Designing a nanobody against a Metallosphaera hydrogenase maturation protease

The target was a hydrogenase maturation protease from Metallosphaera: MRLIGVGNELHGDEGGRIVEDFGGLFIGPNLDAMDELMRDEDEVIVVDSAKSVRFLVLGLEEIYPGVLSYSELEEYLMRARMRGVKAKVTIVAFSRGHEGEARCFLTCLLSRRST

The starting binder was a 122-residue nanobody: QVQLVESGGGSVQPGGSLRLSCVVSGYTSGVAYIGWFRQVPGKGLEWVSGINVKRDTAYYADSVKGRFTISQDNAKNTVYLQMNSLKPEDTAMYYCAAIVSSGGTGDVDAYWGKGTQVTVSS

Co-folded model of the target and the binder:
Amino acid sequence: MRLIGVGNELHGDEGGRIVEDFGGLFIGPNLDAMDELMRDEDEVIVVDSAKSVRFLVLGLEEIYPGVLSYSELEEYLMRARMRGVKAKVTIVAFSRGHEGEARCFLTCLLSRRST
Amino acid sequence: QVQLVESGGGSVQPGGSLRLSCVVSGYTSGVAYIGWFRQVPGKGLEWVSGINVKRDTAYYADSVKGRFTISQDNAKNTVYLQMNSLKPEDTAMYYCAAIVSSGGTGDVDAYWGKGTQVTVSS
């Protein structure tokens, strides 16, 4: 399982950095790295902060225009969905004031046994 | 390759206290996070509390805030869960889990203990 945080540090959007508490990788706005990070993984978790959602958990098949407010991440994920990705991709998006919900969910998801 | 062993479970009356221990061995330098989880037979796993090992930062589920305290002793590779003001609804099998980071690519794995039973009844 690979845990990736995204965000634009120049715009103060570093909420995805919470992944570092769990040993995840914060890549900032560098979505070019995402293709390599999703290769040969069974499950990838992408964490992003966003202004227009309170707390949202999506699969890749649920990414449509406007779901993540037409963000660069949304555009990337739509292209990935159309290409077909082997990994199960889970997107966790949250706004300021909802970081605690994101931390709680990530802890449960990462620690969940598959039995 | 991380092994976790829970201990400290038992039976207590409502309002009582217990202290759980999670002893971690093996590749402990890769451990990023340790969490406590609980499960009632036939129900899903519930996250209870967790700690960022390097920053020593504690997190709690709303249902246990103010009653439970997570802590660690790095010299002993042990994480504790102090459980005060116990209620019948806290009755469950309690598991500790470690999240291990491998490499610089954000790869993480979870390792689980076998659990320790906590029973709260009058």

Residues are numbered sequentially along each chain, without antibody numbering. Every structure and binding effect here was computed rather than measured.

The site comprised target residues E20 to G23, a helical stretch around target R103 to S111, and the target's N-terminus. The binder's CDR2 gathered N52, R55 and Y59 around target D21, while Y33 of CDR1 lay against target F22 and T107. Framework residues F37, W47 and W112 lined the helix. In CDR3, I99 rested on target L110, S101 hydrogen-bonded to the backbone of target G23, and residues 105 to 108 ran alongside target M1 to L3. Each design was made from the running best, initially this starting nanobody.

There was reason to expect that Y59F+S101F+D107E made binding much weaker. The mutations removed the hydroxyls through which binder Y59 bonded to target D21 and R103 and binder S101 to target G23, and lengthened the CDR3 acid paired with target R2. No reliable pose emerged, so lost hydrogen bonds and added bulk were only plausible causes. The starting nanobody remained the running best.

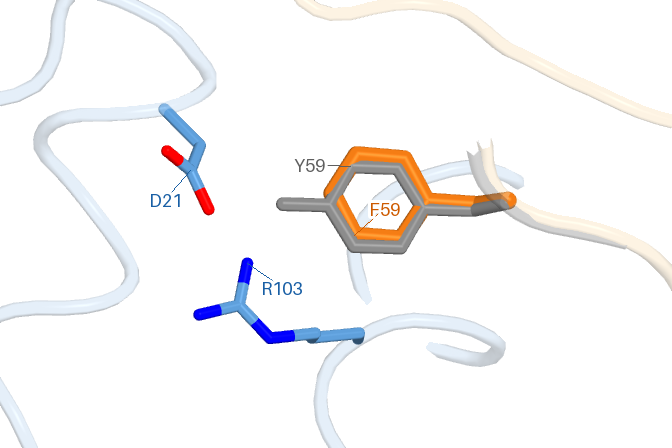
Y59F near target D21 and R103, with the variant laid onto the earlier pose, the old side chain gray, the new one orange and target residues blue. Dashes in these pictures mark polar contacts in a single prediction; the text follows the consensus of the predictions, so the two can differ.

My read on A32S+S101A+D109E was a probable large gain in affinity. In CDR1, A32 had only grazed the target, whereas serine hydrogen-bonded to the backbone of target F22. In CDR3, A101 still lay against target G23 without the old hydrogen bond, and E109 brushed target L110. The framework contacts also changed, with binder F37 and L45 settling on target C104 and binder W47 on target G100. The credit could not be divided from this design alone, and all three mutations were carried forward.

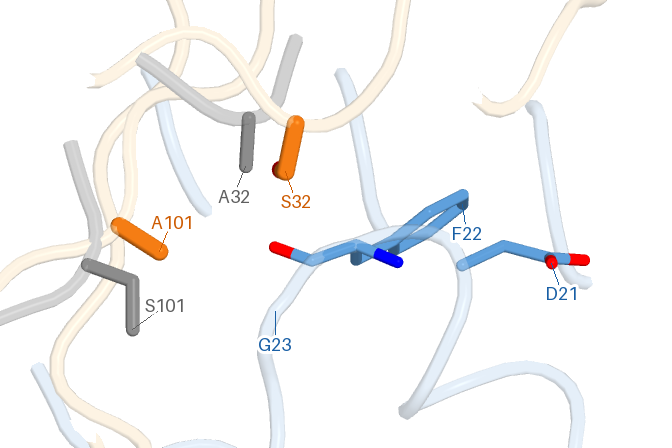
A32S and S101A with target D21, F22 and G23.

With E109D in place, the target was predicted to be engaged less well than by the running best. This reversion suggested that the glutamate had contributed to the preceding gain. Although aspartate formed a salt bridge with target R113, neighboring binder A110 lost its packing on target T107. Perhaps the new charge pair drew CDR3 out of a better arrangement. E109 was kept.

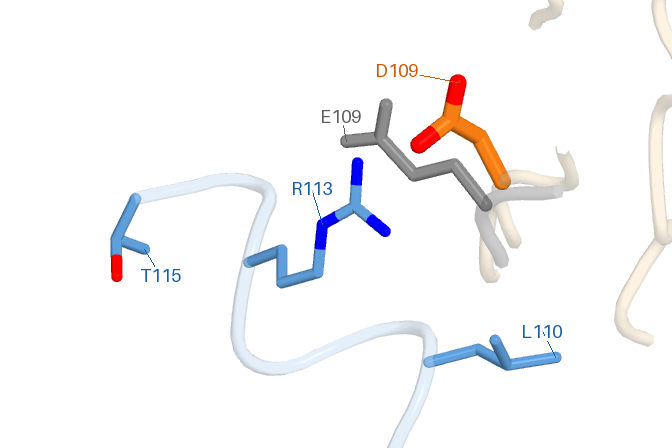
E109D with target L110, R113 and T115.

In the Y33W+N52H+D107I variant, the binder's predicted hold on the target was much weaker. Binder Y33 had rested on target D21 and F22, binder N52 had hydrogen-bonded to that same aspartate, and binder D107 had paired with target R2. Enlarging two side chains while removing a charge could have disturbed both patches, but the complex was too uncertain to tell.

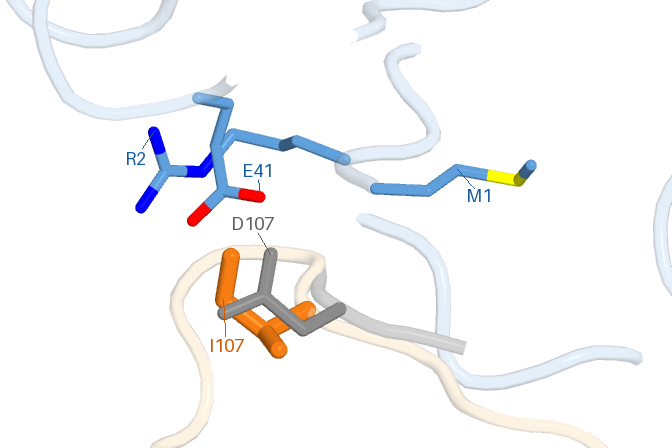
D107I with target M1, R2 and E41.

Modeling suggested that, upon R55S, the binder lost affinity for the target. This CDR2 arginine only skimmed target D21 in the running best, and serine found no lasting partner, so direct contacts explained little. A positive charge near the acidic target residues E20 and D21 may have helped even without a fixed salt bridge.

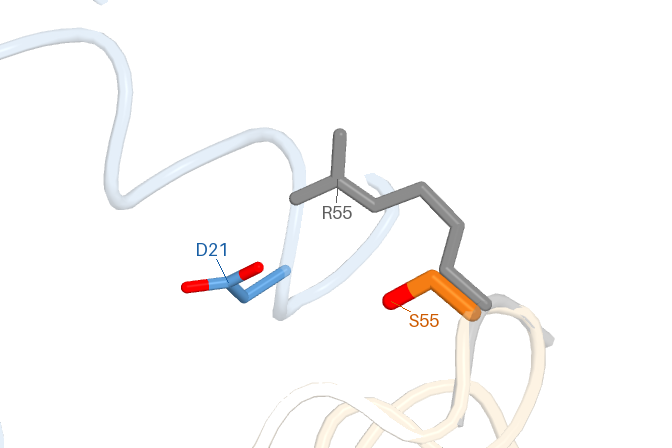
R55S with target D21.

The predicted binding outlook for Y33V was strongly negative. Valine still touched target D21 but no longer reached target F22, and the binder shifted its pose. Binder S32 lost its hydrogen bond, and binder F37 and L45 came off target C104. I inferred that the tyrosine ring helped set the orientation of the whole nanobody, which a short, branched side chain could not do.

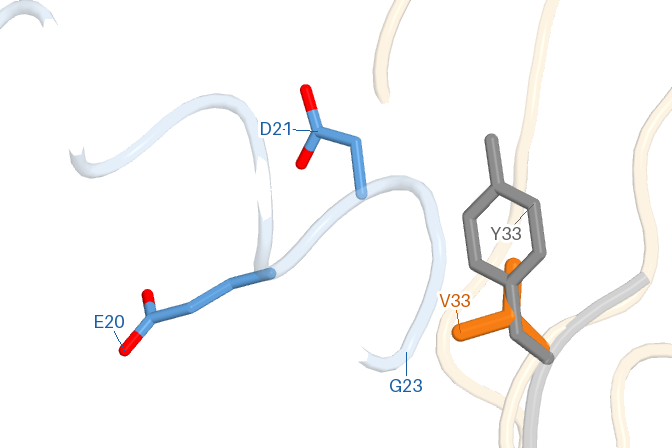
Y33V with target E20, D21 and G23, the old binder laid onto the new pose.

N52R was expected to make binding weaker. Arginine replaced the asparagine's hydrogen bond to target D21 with a salt bridge, while across the interface binder T105 lost its hydrogen bond to target R2. Complementary charge was apparently not enough, possibly because such a long side chain fitted poorly where a compact amide already reached its partner.

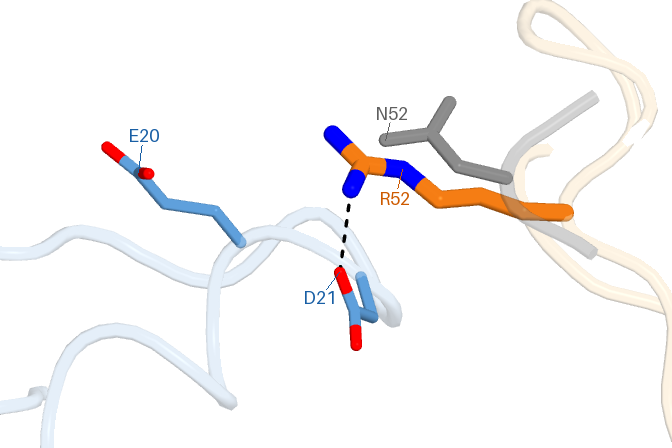
N52R with target E20 and D21.

I read D107K as a probable loss in predicted affinity. Binder D107 had formed a salt bridge with target R2 while sitting near the like charge of target E41. Lysine swapped partners and paired with that glutamate, but binder N52 came away from target D21 and binder A110 from target T107. Relieving a local repulsion seemed not to repay the contacts given up.

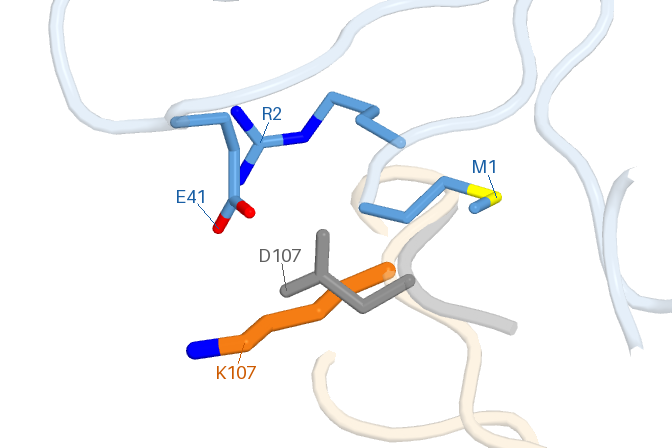
D107K with target M1, R2 and E41.

With I99N+A101G+A110G in place, modeled engagement of the target was far poorer than for the running best. All three mutations stripped nonpolar surface from CDR3. I99 had covered target F22 and L110, and binder A101 had touched target G23. Binder A110 had nestled against target T107, L110 and S111, making a main-chain hydrogen bond to the leucine. The variant could not be placed with confidence; reduced packing and a floppier loop were both reasonable suspects.

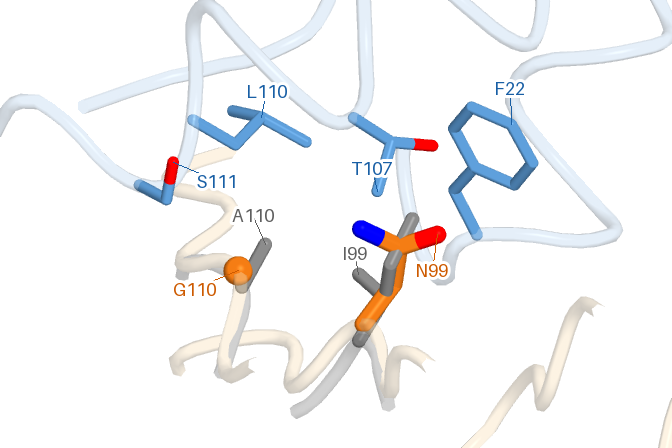
A110G and I99N with target F22, T107, L110 and S111, the variant laid onto the earlier pose.

In the S32P variant, the computed hold on the target was far weaker. Proline had no hydroxyl to replace the serine's bond to the backbone of target F22, and its ring would also have constrained CDR1. Without a dependable pose, I could not separate the missing bond from a distorted loop.

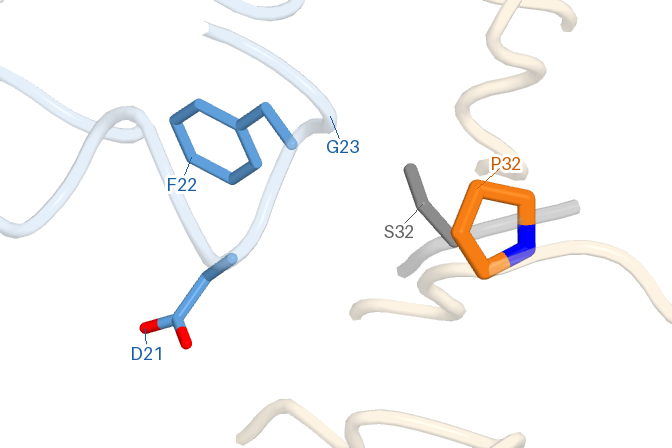
S32P with target D21, F22 and G23.

Modeling suggested that N52T+D107Y+E109D cost the binder a great deal of affinity. Threonine touched target D21 without hydrogen-bonding to it, tyrosine lay on target M1 in place of the salt bridge to target R2, and binder D109 had no persistent contact. Binder Y33 and W47 regained target T107 as binder F37 and L45 left target C104, much as in the starting complex. E109D had been unfavorable alone, and the larger drop here suggested further harm from one or both of the other mutations.

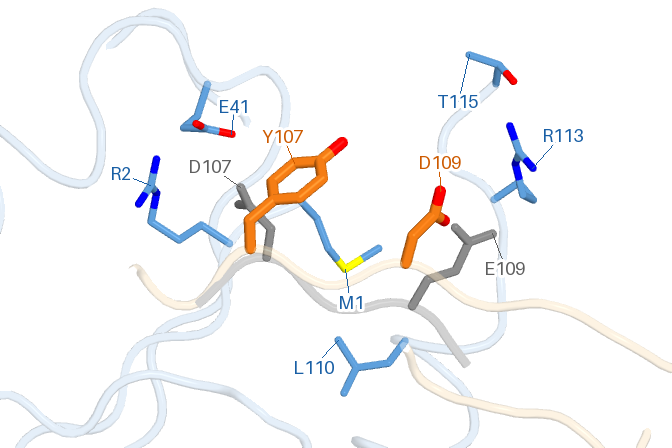
D107Y and E109D with target M1, R2, E41, L110, R113 and T115.

For I99F, the computed binding outlook was very unfavorable. Phenylalanine kept the isoleucine's contacts with target F22 and L110 and added target T107. Yet binder S32 lost its hydrogen bond, and the framework again let go of target C104. The larger ring may have acted as a wedge, gaining local contact at the expense of the surrounding fit.

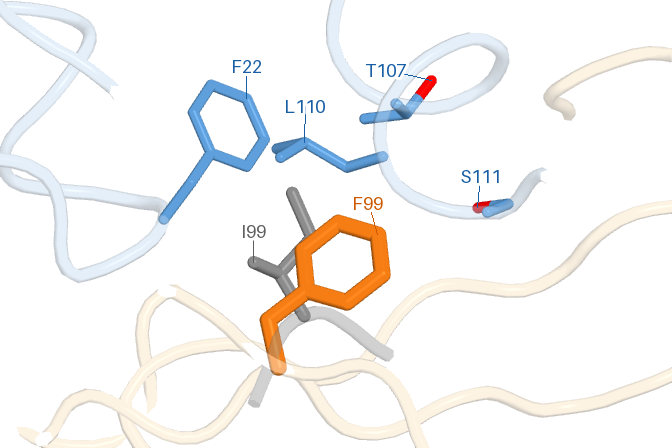
I99F with target F22, T107, L110 and S111.

There was reason to expect much weaker binding from A110F. The binder's alanine had sat close enough to the helix for its backbone to bond to that of target L110. Such a close approach probably left no room for a phenyl ring, although the variant gave no trustworthy pose in which to check for a clash.

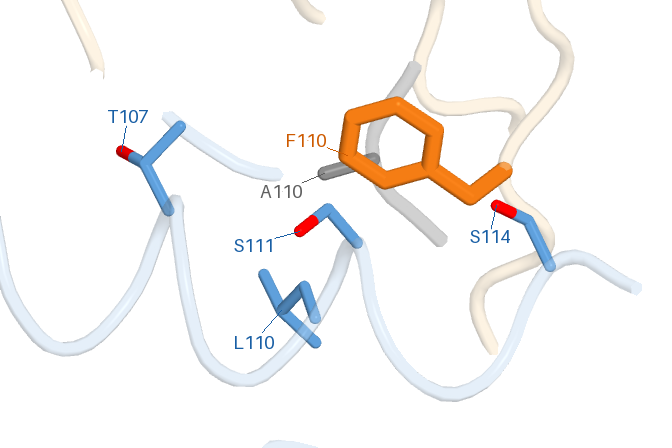
A110F with target T107, L110, S111 and S114.

My read on Y59A+I99L+A110H was a large loss in predicted affinity. Alanine removed the CDR2 tyrosine that had bonded to target D21 and leaned on target R103. Leucine reshaped the side chain facing target F22 and L110, and histidine again put a ring at binder position 110. That last mutation echoed A110F, but the binding mode was unresolved and no single mutation could be blamed.

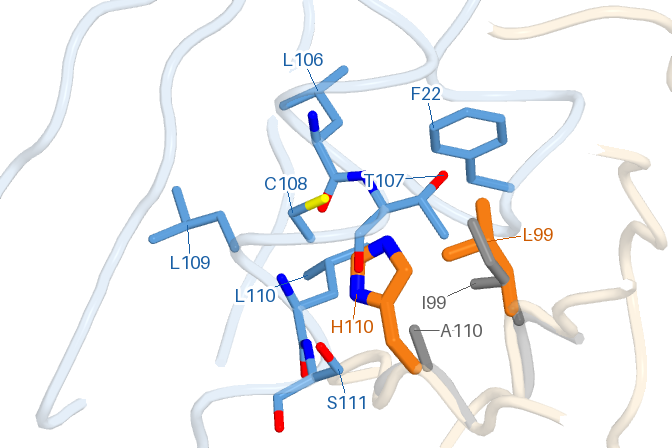
A110H and I99L with target F22 and L106 to S111, the variant laid onto the earlier pose.

With Y33W in place, the target was predicted to be engaged far less well than by the running best. Tryptophan retained target D21 and F22 and reached target R103, and binder S32 gained a bond to the backbone of target G23. However, packing was lost between binder L45 and target C104, binder N52 and target D21, and binder V108 and target L3. Together with Y33V, this suggested a position sized for a single ring.

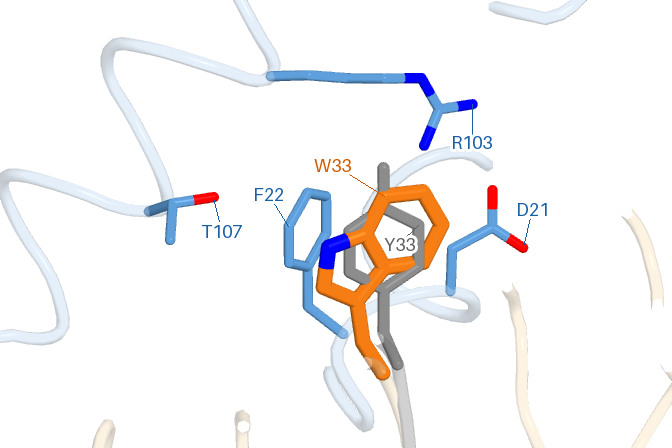
Y33W with target D21, F22, R103 and T107.

In the V108T variant, the binder's predicted hold on the target was much stronger. This CDR3 valine had made a main-chain hydrogen bond with target M1 and packed against target L3, G23 and L110. Threonine, similar in shape but polar, only lightly touched target F22, G23 and L110, and binder N52 and A101 also lost some packing. The gains lay elsewhere: binder S32 moved its hydrogen bond from the backbone of target F22 to that of target D21, binder Y33 met target R103, and binder R55 formed a salt bridge with target E20. The local contacts did not explain the improvement, but loosening CDR3 from the target's N-terminus may have let the other loops seat better. This design became the running best.

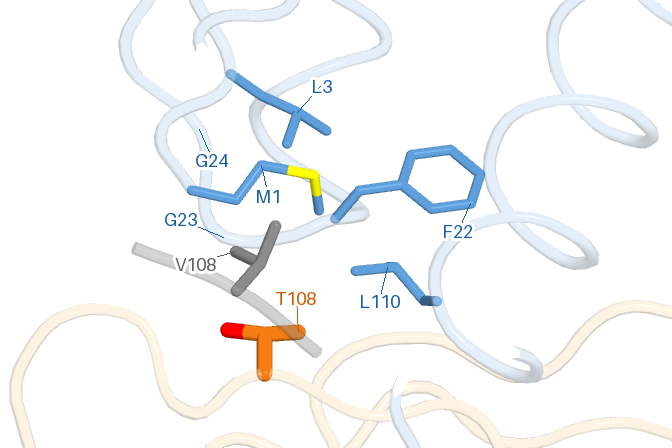
V108T with target M1, L3, F22, G23, G24 and L110.

Modeling suggested that, upon Y33F, the binder lost affinity. The tyrosine had by now been hydrogen-bonding to target R103, and without its hydroxyl the ring kept only its contact with target D21. Binder S32 and N52 lost their bonds to that aspartate, and binder R55 parted from target E20. A new salt bridge between binder D107 and target R113 did not compensate. The hydroxyl therefore seemed to support a wider polar network.

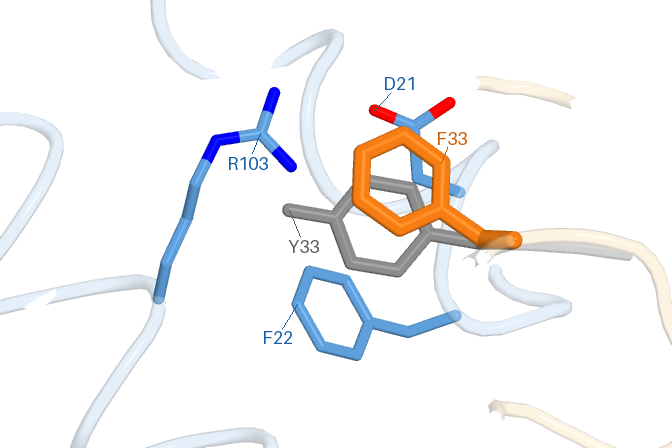
Y33F with target D21, F22 and R103.

The predicted binding outlook for S32Q+I99F+A110Y was strongly negative. Glutamine lengthened the small side chain bonded to the backbone of target D21, while two aromatic rings replaced the CDR3 residues lying on target T107 and L110. No convincing pose was found, but crowding would agree with the earlier results for I99F and A110F alone.

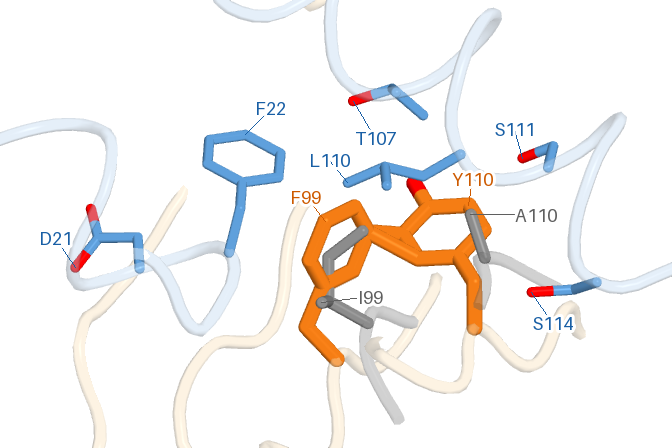
A110Y and I99F with target D21, F22, T107, L110, S111 and S114.

N52L+R55G+A110I was expected to make binding much weaker. The CDR2 mutations removed the amide that bonded to target D21 and the charge that paired with target E20, while isoleucine added branched bulk where the binder's backbone met target L110. Any of these could have mattered, and the modeled complex was too uncertain to distinguish them.

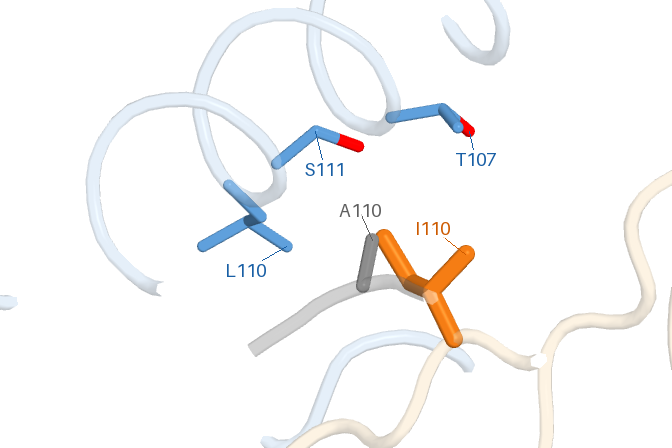
A110I with target T107, L110 and S111.

The best design overall carried A32S+S101A+V108T+D109E. It had a confidently modeled interface and was predicted to bind far better than the starting nanobody.

Its sequence was: QVQLVESGGGSVQPGGSLRLSCVVSGYTSGVSYIGWFRQVPGKGLEWVSGINVKRDTAYYADSVKGRFTISQDNAKNTVYLQMNSLKPEDTAMYYCAAIVASGGTGDTEAYWGKGTQVTVSS

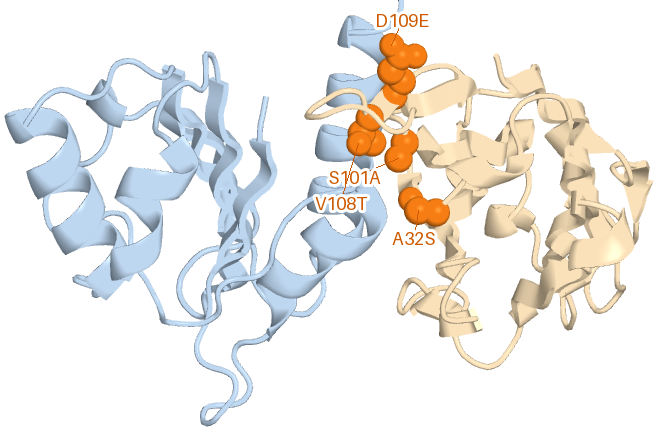
The whole final complex, with the target pale blue, the binder pale orange and the side chains that differ from the start as orange spheres.

Taken together, the predictions favored a binder that met target E20, D21 and R103 with well-placed polar groups. On the binder, that meant a small hydrogen-bonding serine at 32, asparagine at 52, a positive charge at 55, and tyrosines at 33 and 59. Position 33 appeared to need both its ring size and its hydroxyl, whereas Y59 was only ever changed alongside other residues. Against target F22, T107 and L110, the favored binder residues were aliphatic and modest in size: isoleucine at 99 and alanine at 110, the latter allowing the two backbones to meet. Binder F37, L45, W47 and W112 covered the target helix from G100 to S111. At the edge of the interface, the binder did better with threonine than valine at 108 and with glutamate than aspartate at 109, though neither made much direct contact.

The predictions disfavored aromatic bulk at binder positions 99 and 110, proline at 32, a larger or smaller residue at 33, arginine at 52 and charge reversal at 107. An added salt bridge or a broader local contact was repeatedly a poor trade when it came with losses elsewhere, particularly the hydrogen bonds around target D21 and F22 or the framework's packing on target C104.